The surface this nanobody covers is a run of helix edged by loops, mixing greasy patches with polar and charged side chains. It belongs to a condensation domain-containing protein from Mycolicibacterium mucogenicum, and the sequence used may be only one domain of it. All structures and binding effects described here were computed, not measured.

Target sequence: MADHRAEAATQSLIRRLDLSEEVYASFGSFVGYCVRTAGRIDVAAMTRALAQLRSCYPVLATRIVPLGNGRHAMTAERDDADPTYVTVTSGRGSPPVRGLTMRQQDQVCAVHIAEGEGETTVAFFTHHSVADGQHSLVLLTQLWSMYTDIVAGRPSPAVAPHPYPESAEALLLARGYLDADRAH

Starting nanobody: QVQLVESGGGSVQPGGSLRLSCVVSGYTSNINRVGWFRQVPGKGLEWVSGIFRYGGFTYYADSVKGRFTISQDNAKNTVYLQMNSLKPEDTAMYYCAAEEMDLSRPGEYDYWGKGTQVTVSS

Residues are numbered sequentially along each chain, so the nanobody numbers don't follow a standard antibody scheme.

In the starting model, the first binder loop (CDR1) placed N32 and R33 over the target's T141, S145 and D149, with R33 forming a salt bridge to D149. In CDR2, F52 packed on Q142, S145 and M146, while Y54, F57 and Y59 reached V138 and the loop residues Y57, S156, P157 and H162. In CDR3, L103 sat against L137, L140 and T141, and P106 against W144 and Y147. This design was the first template.

## Candidate 1: P106→E and G107→F

The mutations were P106→E and G107→F, both in CDR3. Together they were predicted to be strongly damaging, and the template stayed as it was. P106 had packed on the target's W144 and Y147, and the backbone of G107 had hydrogen-bonded to T148. The model found no reliable placement for the variant. One plausible reason is that glutamate put a charge where proline had met two aromatic residues, but the pair can't be separated.

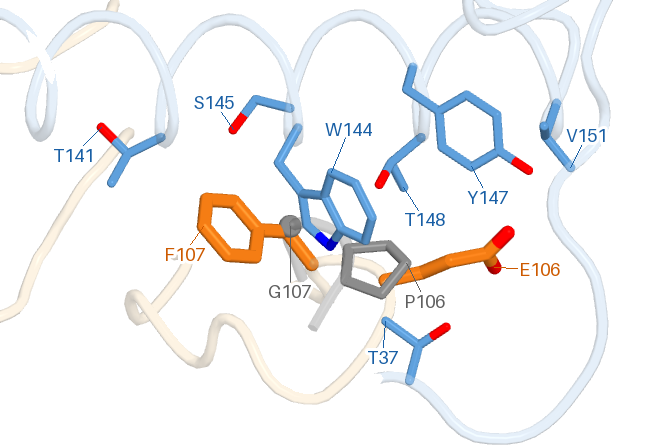
Close-up of P106→E and G107→F near target residues W144, Y147 and T148, with old side chains in gray, new ones in orange and the target in blue. In every panel, a dashed line is a polar contact in that particular model; the discussion ignores those that don't recur across predictions.

## Candidate 2: F52→W and R105→L

Here the mutations were F52→W in CDR2 and R105→L in CDR3. Predicted binding was weaker, so neither was kept. W52 still packed on the target's Q142 and S145 but lost M146. R105 had only grazed W144, and L105 made no lasting contact. The larger tryptophan may simply have fitted less well than phenylalanine, though R105→L could have contributed.

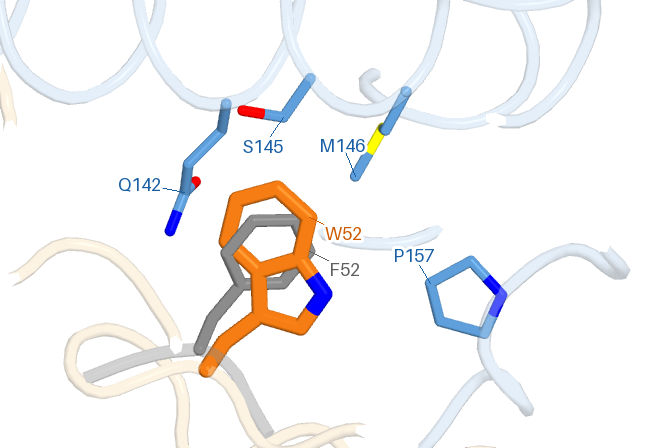
Close-up of F52→W beside target residues Q142, S145 and M146.

## Candidate 3: F52→S and M101→L

This candidate combined F52→S in CDR2 with M101→L in CDR3. It was far less likely to bind, by the model, and the template was unchanged. In the template, F52 covered Q142, S145 and M146, and M101 packed on T141. No trustworthy pose emerged for the variant. Serine is small and polar, so losing the phenylalanine's packing probably hurt, but M101→L was never tested alone.

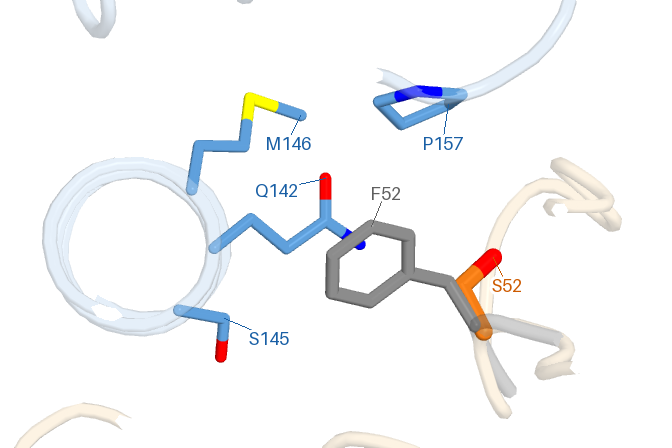
Close-up of F52→S near target residues Q142, S145 and M146, with the variant laid onto the earlier design's pose.

## Candidate 4: F52→L and L103→I

The next pair was F52→L and L103→I. A large predicted loss followed, and both mutations were dropped. L103 had packed on the target's L137, L140 and T141, with its backbone hydrogen-bonded to W144. Both replacements were hydrophobic, so greasiness alone was evidently not enough. Leucine's lack of an aromatic ring at position 52 may have mattered, but the model gave no dependable contacts to check.

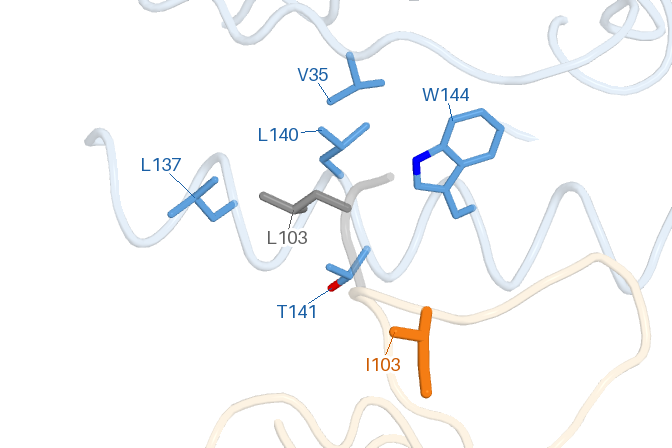
Close-up of L103→I near target residues L137, L140, T141 and W144, with the variant laid onto the earlier design's pose.

## Candidate 5: F52→G and F57→L

Both mutations fell in CDR2: F52→G and F57→L. Predicted affinity decreased, and the template remained in place. G52 kept no steady contact with the target, and the whole pose shifted. L57 left C56, Y57 and H162 for Q142 and V159. R33 gained a hydrogen bond to S145, but E99 lost its own to that residue. Glycine has no side chain to replace the phenylalanine's packing, a likely part of the loss.

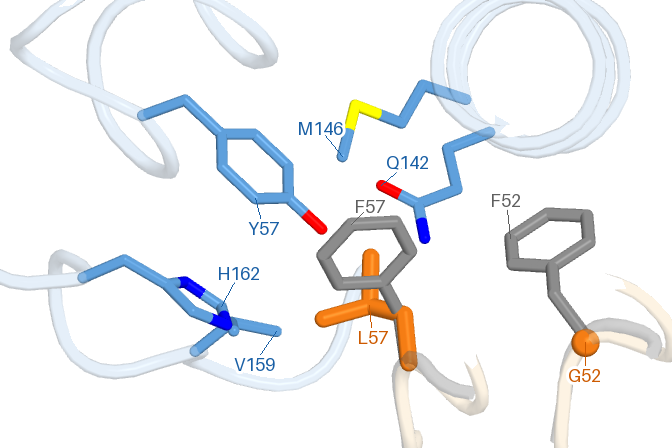
Close-up of F52→G and F57→L near target residues Y57, Q142, M146 and H162, with the old binder laid onto the new pose.

## Candidate 6: Y54→Q and G107→L

The mutations were Y54→Q in CDR2 and G107→L in CDR3. The model put this candidate below the template, which was retained. Q54 still packed on the target's V138 and kept its backbone hydrogen bond to Q142, but lost Y57. L107 gained packing on W144 while keeping its backbone bond to T148, and L103 let go of L137. Polar glutamine probably suited the neighborhood of V138 and Y57 less well than tyrosine.

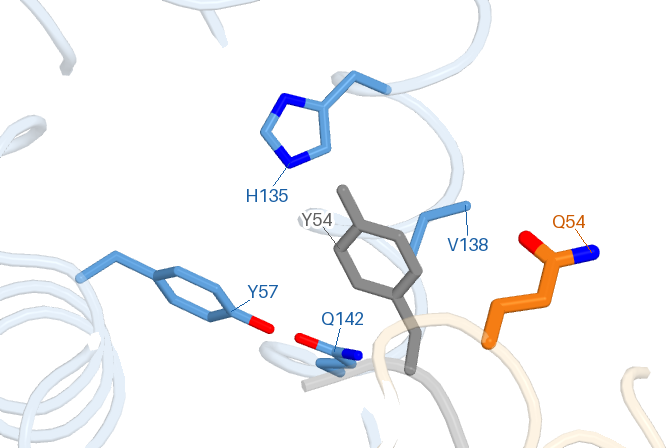
Close-up of Y54→Q beside target residues Y57, V138 and Q142.

## Candidate 7: F57→L and Y59→N

This time CDR2 carried F57→L and Y59→N. The pair was predicted to be advantageous, and this design became the new template. L57 still packed on the target's C56 and Y57 but no longer on H162; N59 kept P157 and gave up S156. Since both side chains shrank and lost contacts, the contacts don't explain the gain, nor do they show which mutation was responsible.

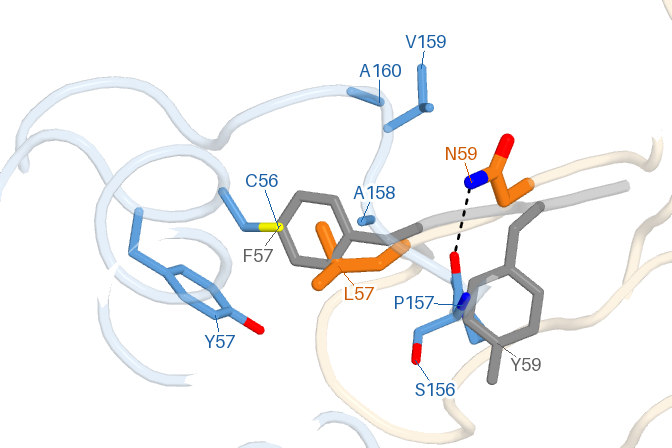
Close-up of F57→L and Y59→N near target residues C56, Y57, S156 and P157.

## Candidate 8: G50→V and Y109→Q

Built on that template, the next candidate carried G50→V and Y109→Q. Predicted binding was much weaker, and the template held. G50 had made no steady contact with the target, and Y109 only brushed R154. With no reliable pose for the variant, the contacts offer no explanation. They do show that a residue hardly touching the target isn't necessarily free to change.

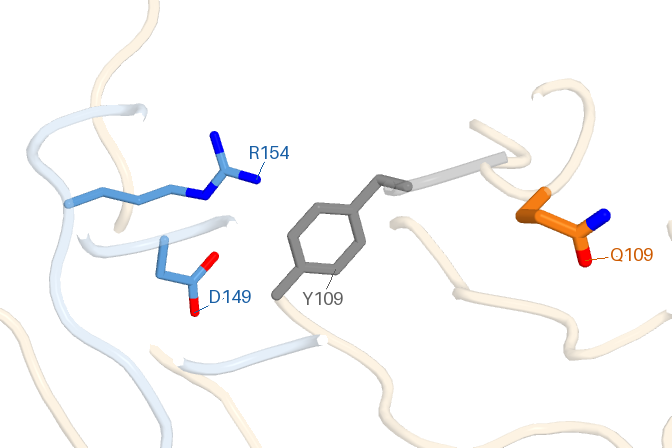
Close-up of Y109→Q near target residues D149 and R154, with the variant laid onto the earlier design's pose.

## Candidate 9: R33→F

A single mutation in CDR1, R33→F, was tested next. It was predicted to be severely damaging, so R33 stayed. This arginine had packed on the target's S145 and formed a salt bridge with D149, despite sitting near the like-charged R154. The variant could not be placed with confidence. Phenylalanine has no charge to offer D149, which probably accounts for much of the loss.

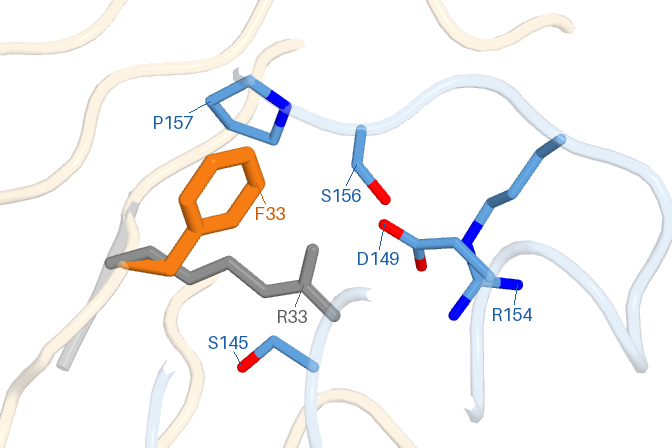
Close-up of R33→F near target residues S145, D149 and R154, with the variant laid onto the earlier design's pose.

## Candidate 10: G50→P and F52→R

CDR2 changed twice, with G50→P and F52→R. The candidate was much less likely to bind, by the model, and was set aside. F52 had been packing on Q142, S145 and M146, while G50 had no steady partner. Again, no convincing pose appeared. Swapping an aromatic ring for a charged chain beside M146 is a likely problem, though proline's rigidity at position 50 could also have contributed.

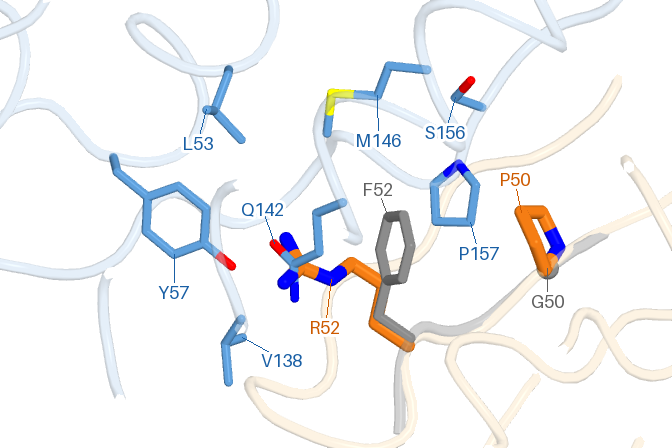
Close-up of G50→P and F52→R near target residues Q142 and M146, with the variant laid onto the earlier design's pose.

## Candidate 11: Y54→I and L57→F

The mutations were Y54→I and L57→F, the second restoring the original phenylalanine. Predicted affinity increased, and the design became the template. I54 packed on the target's V138 and kept the backbone hydrogen bond to Q142. F57 touched C56, Y57, P157 and H162, and L103 gained V35. Some contacts went, including the backbone bond from G107 to T148. The added hydrophobic packing probably outweighed them, with credit shared between the mutations.

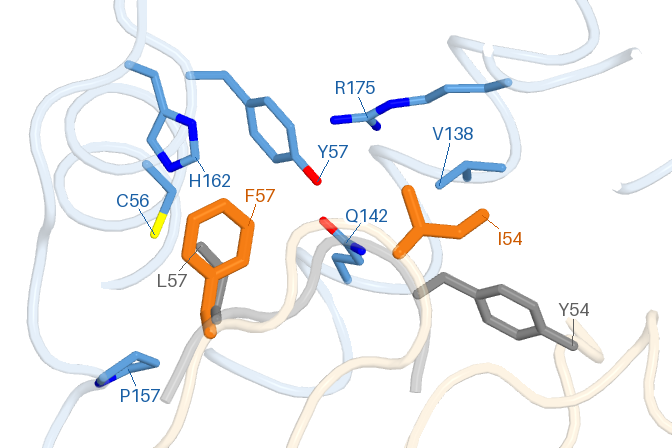
Close-up of Y54→I and L57→F near target residues C56, Y57, V138, P157 and H162.

## Candidate 12: T58→D and G107→W

Next came T58→D in CDR2 and G107→W in CDR3. The predicted loss was large, and the template didn't change. T58 had shared a backbone-to-backbone hydrogen bond with the target's A158; D58 only skimmed P157 and A158. W107 packed on W144, where G107 had lightly touched T148. The new negative charge or the bulky tryptophan may have been to blame, but this pair can't say which.

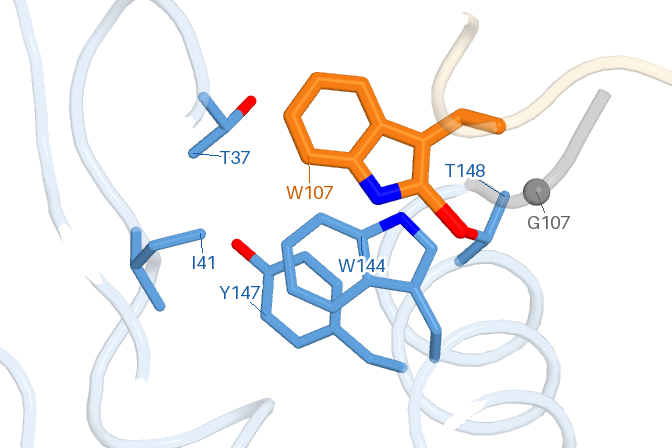
Close-up of G107→W beside target residues W144, Y147 and T148.

## Candidate 13: T58→M and G107→V

The same two positions changed again, now as T58→M and G107→V. Predicted binding was essentially unchanged, so the template was kept. M58 also lost the backbone bond to A158, and L103 lost V35. V107, meanwhile, packed on W144 and S145. These new contacts may have offset the losses. The pair was tolerated, which suggests that the A158 bond is not indispensable.

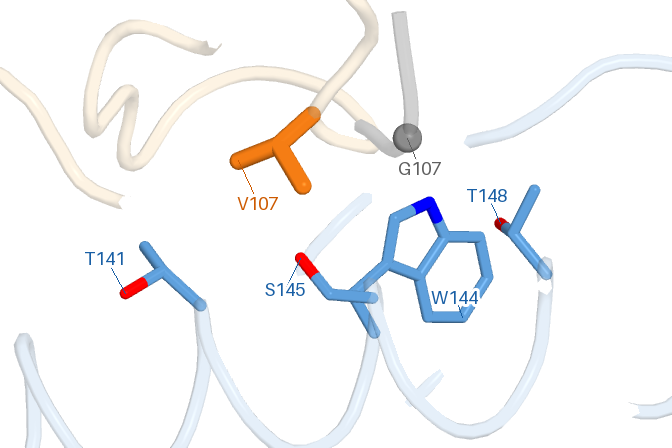
Close-up of G107→V beside target residues W144, S145 and T148.

## Candidate 14: N59→L and G107→A

This candidate paired N59→L with G107→A. It was predicted to bind far more weakly, and N59 and G107 were retained. In the template, N59 hydrogen-bonded to D149 and to the backbone of P155 on the target. L59 packed on P157 instead, while A107 packed on S145 and T148 and hydrogen-bonded to T148 through its backbone. Leucine's side chain can't form hydrogen bonds, a probable cause of the drop.

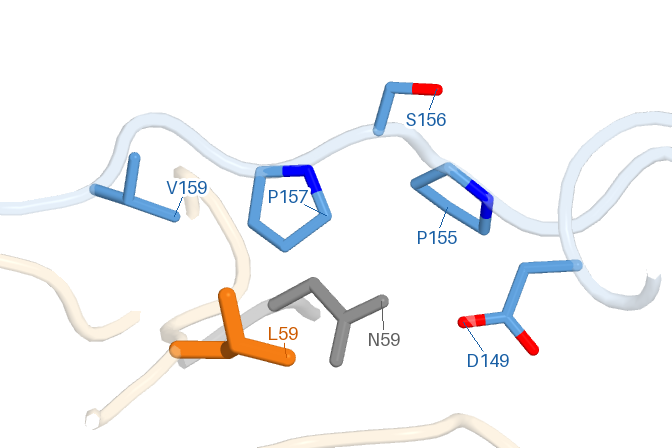
Close-up of N59→L near target residues D149, P155 and P157.

## Candidate 15: N32→G and L103→R

The mutations were N32→G in CDR1 and L103→R in CDR3. Together they brought a large predicted loss, and neither was adopted. N32 had hydrogen-bonded to S145 and the backbone of T141, and L103 had packed on V35, L137, L140 and T141. The variant's pose was too uncertain to read. Arginine's charge was probably a poor match for those hydrophobic residues, while glycine gave up N32's side-chain bonds.

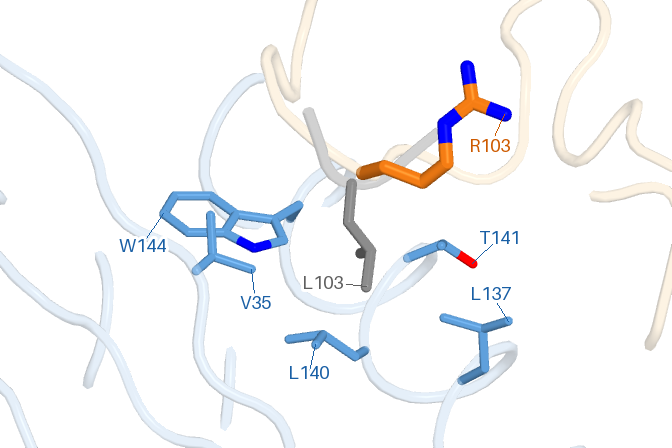
Close-up of L103→R near target residues V35, L137, L140 and T141, with the variant laid onto the earlier design's pose.

## Candidate 16: L103→Y

Position 103 changed alone, through L103→Y. The model predicted stronger binding, and the mutation was adopted. Y103 kept its packing on the target's V35, L137 and L140, lost T141, and added a backbone hydrogen bond to W144. Elsewhere, R33 gained a hydrogen bond to the backbone of S145, and G107 regained its backbone bond to T148. Tyrosine's larger, aromatic side chain probably suited this hydrophobic patch.

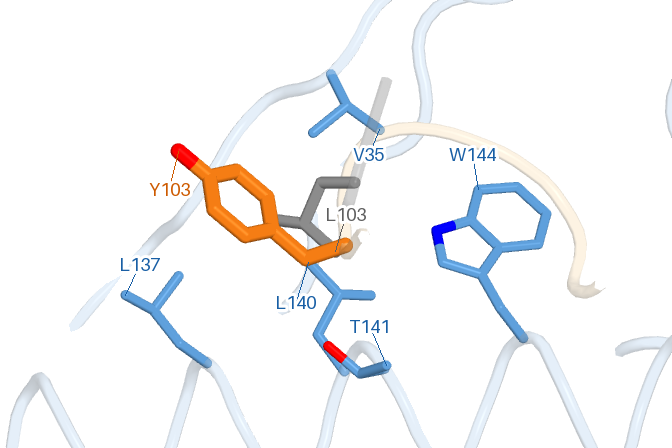
Close-up of L103→Y beside target residues V35, L137, L140 and W144.

## The design at the end

This last candidate was the best overall, with predicted binding far stronger than the start's. It differs by three mutations: Y54→I, Y59→N and L103→Y.

Final nanobody: QVQLVESGGGSVQPGGSLRLSCVVSGYTSNINRVGWFRQVPGKGLEWVSGIFRIGGFTNYADSVKGRFTISQDNAKNTVYLQMNSLKPEDTAMYYCAAEEMDYSRPGEYDYWGKGTQVTVSS

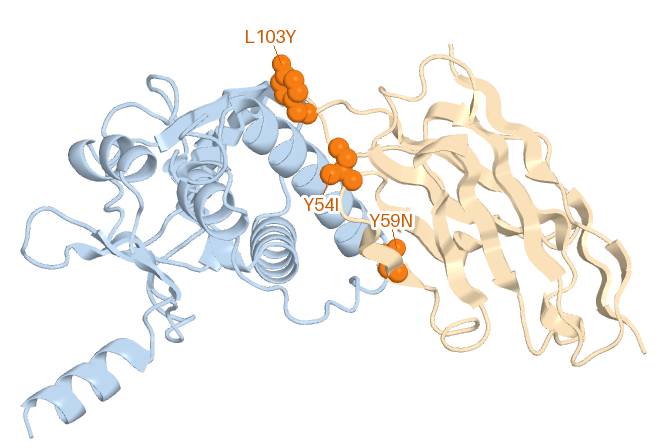
The whole final complex, with the target in pale blue, the binder in pale orange and the side chains that differ from the start as orange spheres.

## What this target wants from a binder

The predictions favor a binder that matches the helix's mixed character. At position 33, keep arginine to pair with D149: its replacement by phenylalanine, tested alone, was severely damaging. At position 103, favor tyrosine against V35, L137 and L140. That gain was also isolated, whereas isoleucine and arginine failed only in pairs.

Position 52 favors phenylalanine over Q142, S145 and M146. Tryptophan, serine, leucine, glycine and arginine all came with losses, though always beside another mutation. Position 54 seems to want a hydrophobic side chain near V138: isoleucine arrived in a winning pair, glutamine in a losing one. Position 57 is less settled, since leucine and phenylalanine each appeared in a gain. Asparagine looks well suited to position 59, where it can hydrogen-bond to D149 and P155; leucine there came with a large loss.

N32 is worth keeping for its polar contacts with S145, although glycine was tried only alongside L103→R. G107 is best left alone: five replacements brought no gain, and only valine, paired with T58→M, held level. Above all, avoid putting charge against the hydrophobic patches, removing the charge that faces D149, or assuming that quiet positions such as G50 can change freely.